User: The target is the MATH domain of a TRAF1-6 MATH domain-containing protein from Rhipicephalus.

Target sequence: MFPGPYRAASKAGVFIGMLAFYDIYAKHELLTKDSDLEYIAVHGTVGGYAIYVDCWLQREDNGEDTVHFSPRLCGGEWDHYLQWPFSKKITVIVTHLTNSEKDIRLPMKEVSGHDYIKKPDSASCNLPVDSEDVKWKDLELNGFIVNKTLYVNIEFE

Starting minibinder, 86 residues: MDELFERFREELEKMERELAAEAKKEGKPVDLEAARRLTRRFDRALRFGGDDDELDDAIGRFYNIMHRFPRLAKKFFRLRRRLRRR

What is the site like?

Expert: It spans strands carrying target Leu37, Glu38, Tyr39, Asp54, Trp56 and His68, a helical stretch at Asp115, and loops that include Asp36, Asp121, Ser124 to Pro128, and Asp130. Acidic and hydrophobic side chains mingle here, facing binder helices 3 and 4. All structures and binding outcomes that follow are computed, not measured.

User: The starting design is our reference. What does p.Arg80Leu do in helix 4?

Expert: The mutation is predicted to be harmless, and the reference stays. Binder Arg80 forms a salt bridge with target Asp130 and hydrogen-bonds to the backbone of target Pro128. Leucine makes no lasting contact, but binder Arg84 takes over the backbone bond, which may compensate.

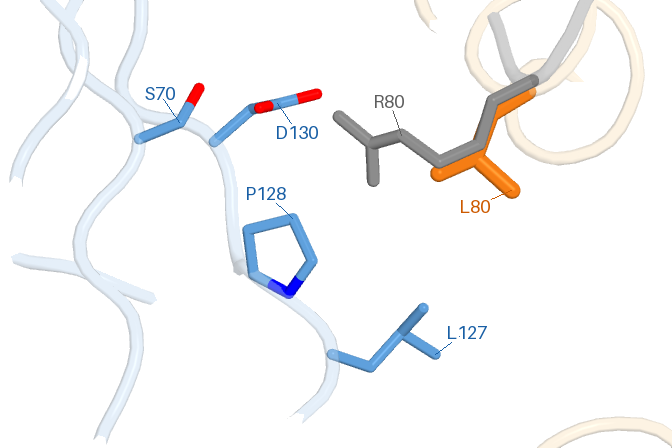
The p.Arg80Leu mutation, with the old side chain gray, the new one orange, and target Ser70, Leu127, Pro128 and Asp130 blue. Each close-up shows one of several predicted models, with close polar atoms joined by dashes; only those that persist from model to model count as bonds in the text.

User: And p.Ala73Val, in the same helix?

Expert: Predicted affinity falls, so alanine stays. It rests against target Tyr39, whereas the valine design has no reliable placement on the target. A branched side chain may be too bulky here.

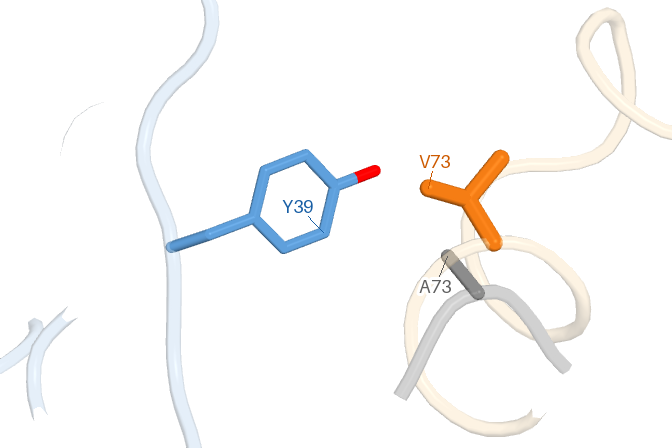
The p.Ala73Val mutation beside target Tyr39.

User: What about its neighbour, p.Lys74Arg?

Expert: This design is less likely to bind, by the model. Binder Lys74 lies against target Leu37, Glu38 and Tyr39, pairing its charge with Glu38. The arginine design's placement is uncertain, so its contacts cannot be read, but positive charge alone seems insufficient.

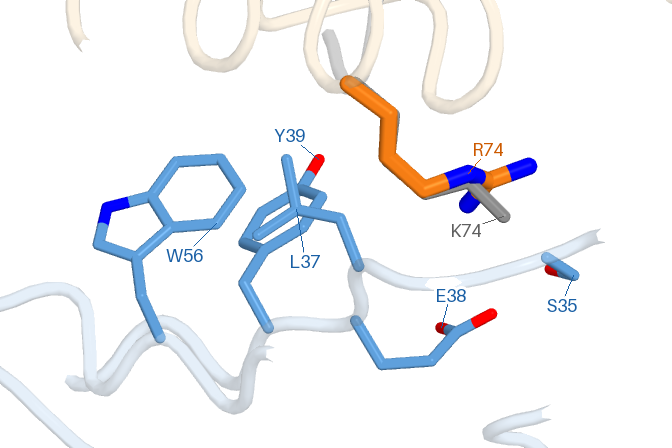
The p.Lys74Arg mutation with target Leu37, Glu38 and Tyr39.

User: How does p.Arg78Tyr fare, a turn further along?

Expert: It is predicted to be harmful. Binder Arg78 forms a salt bridge with target Asp36 and touches target Leu37. No dependable complex emerges with tyrosine, perhaps because a neutral ring cannot replace that charge pair.

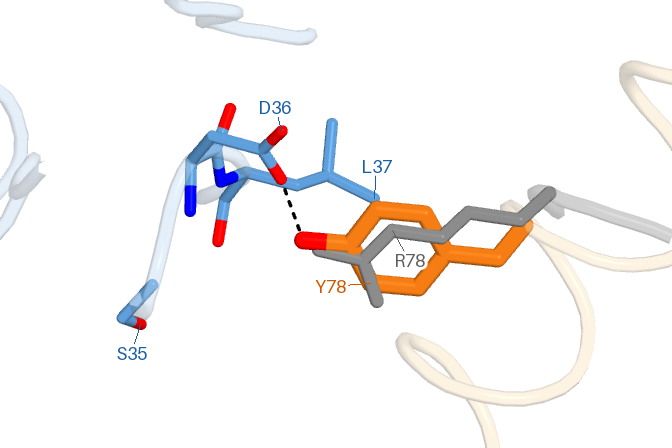
The p.Arg78Tyr mutation near target Ser35, Asp36 and Leu37.

User: In helix 3, what comes of p.Arg61Lys?

Expert: Predicted affinity holds about level, leaving the reference unchanged. Lysine preserves arginine's salt bridge to target Asp121. It also avoids the close approach to the positive target Lys118, without evident benefit.

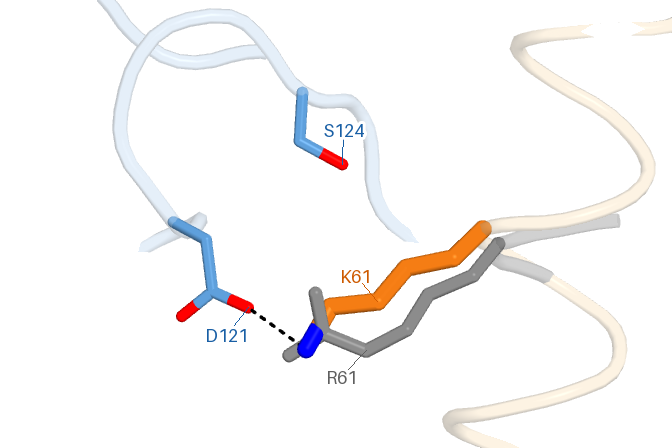
The p.Arg61Lys mutation with target Asp121 and Ser124.

User: Back in helix 4, what about p.Lys74Tyr?

Expert: The model makes this design less likely to bind. Tyrosine cannot form lysine's salt bridge with target Glu38, and its ring may fit poorly. Both explanations are inferences, since the binder's position is unresolved.

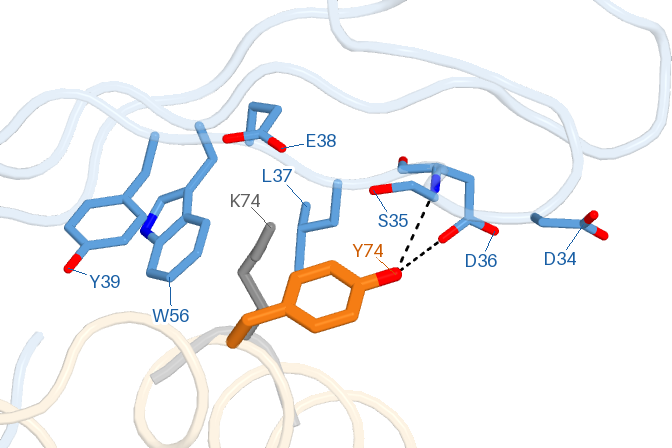
The p.Lys74Tyr mutation among target Asp36, Leu37, Glu38, Tyr39 and Trp56.

User: The next step is p.Arg85Pro, in the binder's tail. What happens?

Expert: It is predicted to be harmless and is not carried forward. Neither residue holds a contact with the target. Binder Arg86 gains packing against target His68 and Asp130 and a salt bridge to Asp133, but these bring no clear advantage.

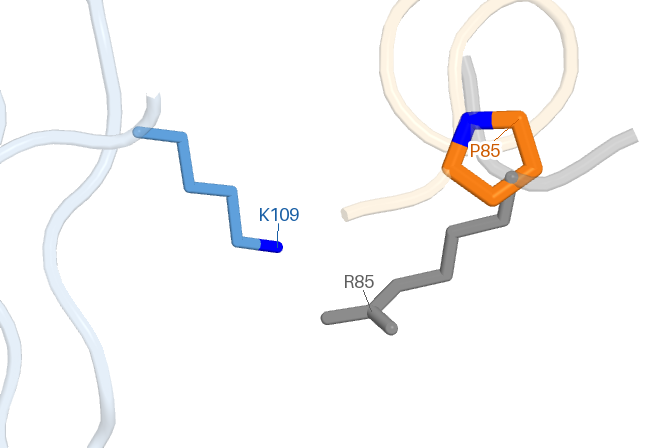
The p.Arg85Pro mutation with target Lys109.

User: What does p.Phe77His do in helix 4?

Expert: Predicted affinity rises sharply, and this design becomes the reference. Like phenylalanine, histidine nestles against target Leu37, Trp56 and His68, but it also hydrogen-bonds to His68. Binder Arg81 gains packing on target His68 and a salt bridge to Asp130, while binder Asp56 no longer has its charge close to target Asp115. Hydrogen bonds from binder Asn64 to target Arg72 and from the binder His67 backbone to target Tyr39 disappear. A ring that both packs and bonds probably suits this partly polar patch, though the surrounding shifts may contribute.

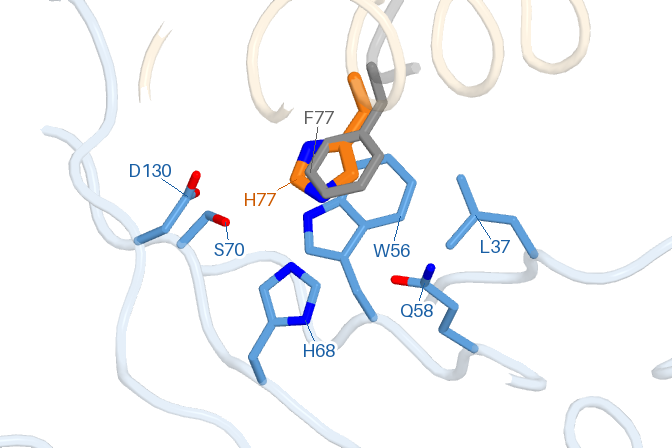
The p.Phe77His mutation among target Leu37, Trp56, His68 and Asp130.

User: With His77 in place, how does p.Asp56Leu fare in helix 3?

Expert: Predicted affinity hardly moves, so aspartate stays. Both side chains lie against target Asp115 and Leu127, and binder Ile59 loses its contact with Leu127. The added hydrophobicity appears to bring no net gain.

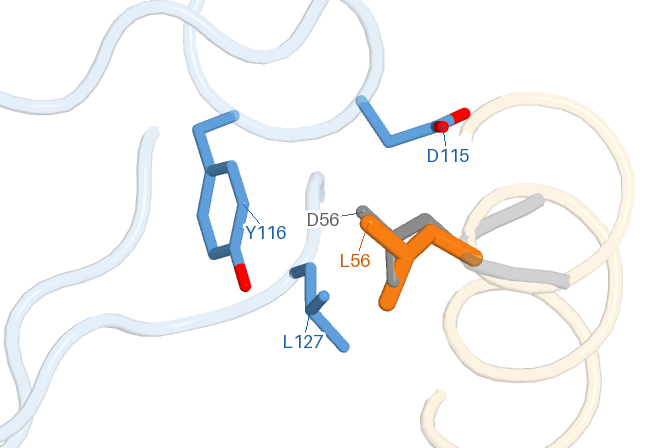
The p.Asp56Leu mutation near target Asp115, Tyr116 and Leu127.

User: And p.Arg80Glu in helix 4?

Expert: This design is far less likely to bind, by the model. The salt bridge to target Asp130 vanishes, glutamate only grazes target Leu127, and binder Asp56 loses its packing on target Asp115. Since leucine is tolerated here in the starting design, adding negative charge near an acidic loop probably matters more than losing the bridge.

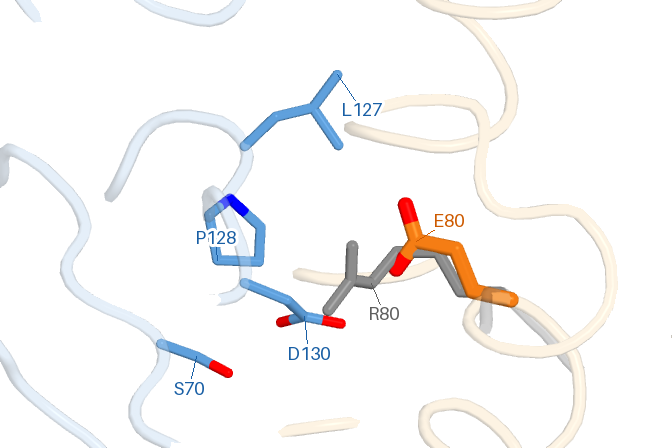
The p.Arg80Glu mutation with target Leu127, Pro128 and Asp130.

User: What follows from p.Lys74Glu?

Expert: Predicted affinity falls steeply. Glutamate still touches target Leu37 but loses Tyr39, and it faces Glu38 with a like charge where lysine forms a salt bridge. Binder Asn64 and His67 regain their earlier hydrogen bonds, although His67 stops packing against target Arg72. Taken with arginine and tyrosine, this suggests the position needs both lysine's charge and its shape.

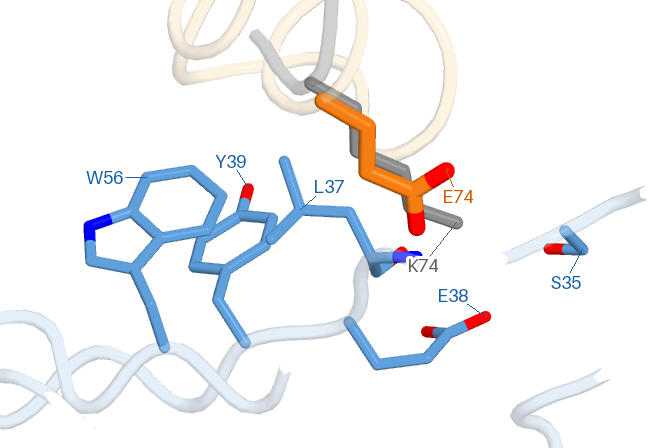
The p.Lys74Glu mutation beside target Leu37, Glu38 and Tyr39.

User: How about p.Arg78Phe?

Expert: It is predicted to be very harmful. Arginine's salt bridge to target Asp36 and its contact with Leu37 both go, and phenylalanine finds no stable partner. As with tyrosine, a ring seems a poor substitute for a flexible, positive side chain.

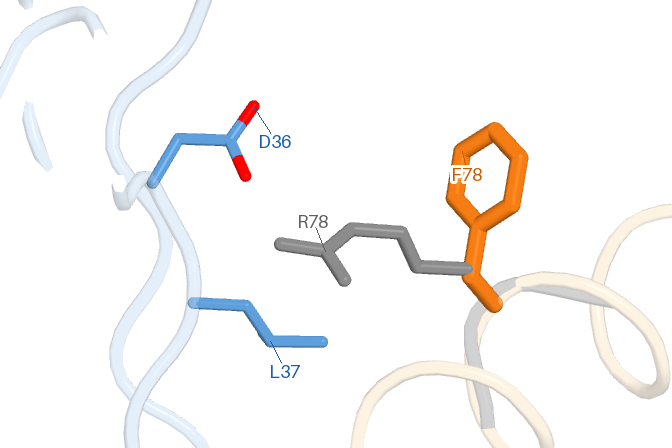
The p.Arg78Phe mutation near target Asp36 and Leu37.

User: What is the effect of p.Arg61Glu in helix 3?

Expert: Binding is less likely, by the model. The salt bridge with target Asp121 gives way to neighbouring negative charges. Because lysine is tolerated, the sign of the charge looks more important here than the exact shape.

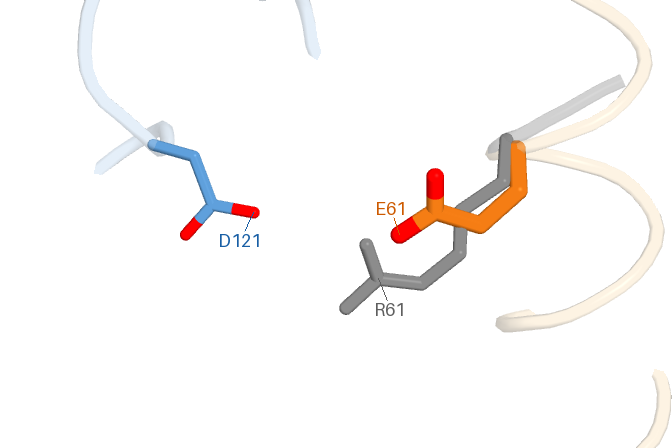
The p.Arg61Glu mutation with target Asp121.

User: And p.Asn64Gln, a turn along that helix?

Expert: Predicted affinity falls a long way. Glutamine keeps asparagine's hydrogen bonds to target Ser124 and the Cys125 backbone but loses the packing against Cys125. Binder His67 also loses its bond to target Asp54. In return, binder Arg80 bonds to the target Pro128 backbone, and binder Asp53 is no longer close to the like-charged target Asp115. The longer side chain may disturb the fit, though the contacts do not fully explain so large an effect.

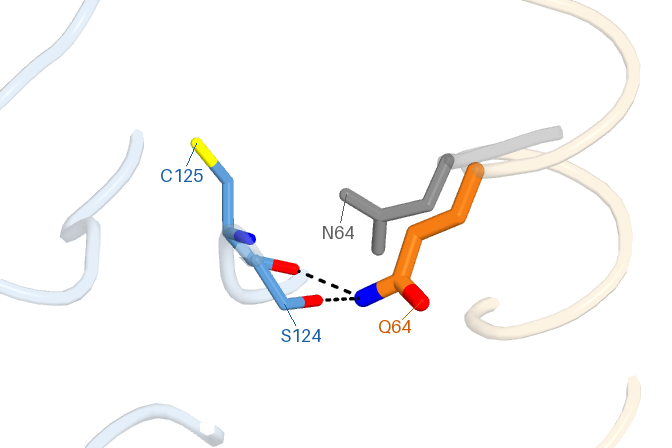
The p.Asn64Gln mutation beside target Ser124 and Cys125.

User: What does p.Gly60Met do, also in helix 3?

Expert: It is predicted to be helpful, and joins His77 in the reference. Glycine scarcely reaches target Leu127, whereas methionine lies against target Asp115, Lys118, Asn126 and Leu127. The like-charge approach of binder Asp53 to target Asp115 disappears, as does packing of binder Asp56 on Asp115 and binder His67 on target Arg72. The flexible, nonpolar side chain probably fills space that glycine leaves empty.

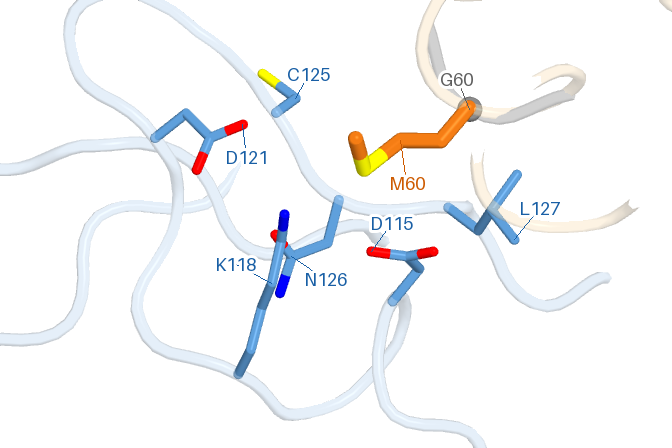
The p.Gly60Met mutation among target Asp115, Lys118, Asn126 and Leu127.

User: How does p.Ala73Val fare on this reference?

Expert: The design is much less likely to bind, by the model. Valine touches target Tyr39 just as alanine does, but binder His77 loses contact with target Leu37 and binder Asn64 stops packing on target Ser124. A new hydrogen bond from binder Arg81 to target His68 does not make up for it. Extra bulk may shift the binder, consistent with the earlier valine step.

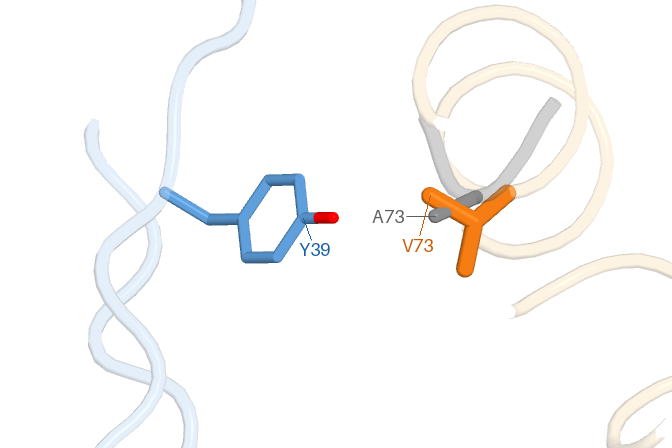
The p.Ala73Val mutation next to target Tyr39.

User: What about p.His67Met in helix 3?

Expert: Predicted affinity is essentially unchanged, and histidine stays. Its hydrogen bond to target Asp54 is exchanged for methionine packing on target Tyr39, while binder Ile59 loses contact with target Leu127. These changes may roughly cancel.

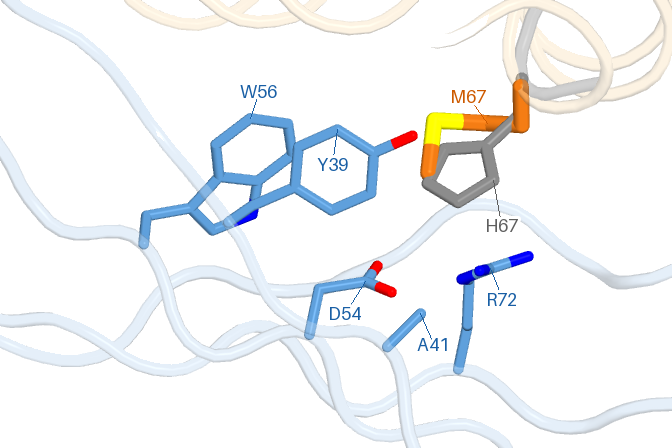
The p.His67Met mutation with target Tyr39, Asp54 and Arg72.

User: And p.Gly50Ala, in a binder loop?

Expert: This mutation is predicted to be harmless, and the reference stands. Neither residue steadily engages the target. Binder His77 loses its contact with target Leu37 here too, so that loss alone probably does not explain the valine result.

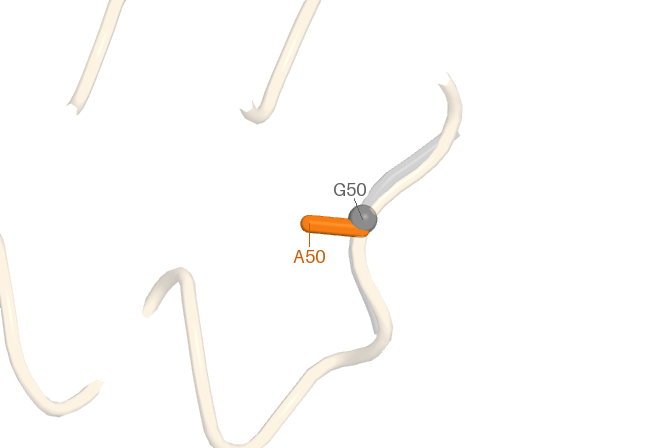
The p.Gly50Ala mutation, with no target residue close enough to draw.

User: Which design comes out best overall?

Expert: The one carrying p.Phe77His + p.Gly60Met, which by the model is far more likely to bind than the start and has a confidently predicted interface.

Final sequence: MDELFERFREELEKMERELAAEAKKEGKPVDLEAARRLTRRFDRALRFGGDDDELDDAIMRFYNIMHRFPRLAKKFHRLRRRLRRR

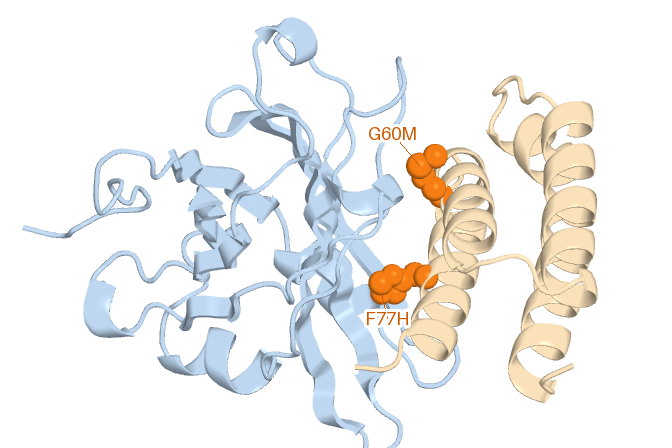
The whole final complex, with the target pale blue, the binder pale orange, and the side chains from p.Phe77His + p.Gly60Met as orange spheres.

User: So what does this target want from a binder?

Expert: The predictions favor two helices that combine close packing with positive charges facing the target's acidic residues. On binder helix 4, they favor a hydrogen-bonding ring, His77, against target Leu37, Trp56 and His68, and a small Ala73 against target Tyr39. Binder Lys74 suits target Glu38, and binder Arg78 suits target Asp36. Binder Arg80 and Arg81 meet target Asp130, although leucine is tolerated at 80 in the starting design.

On helix 3, they favor a long, nonpolar Met60 beside target Leu127, arginine or lysine at 61 for target Asp121, and the short amide of Asn64 at target Ser124 and Cys125. Position 67 accepts histidine or methionine. Binder Tyr63 hydrogen-bonds to target Asp54 and Arg72, but no step tests it.

The predictions argue against glutamate at binder positions 61, 74 and 80, arginine or tyrosine at 74, aromatic rings at 78, and even the modest enlargements to valine at 73 and glutamine at 64.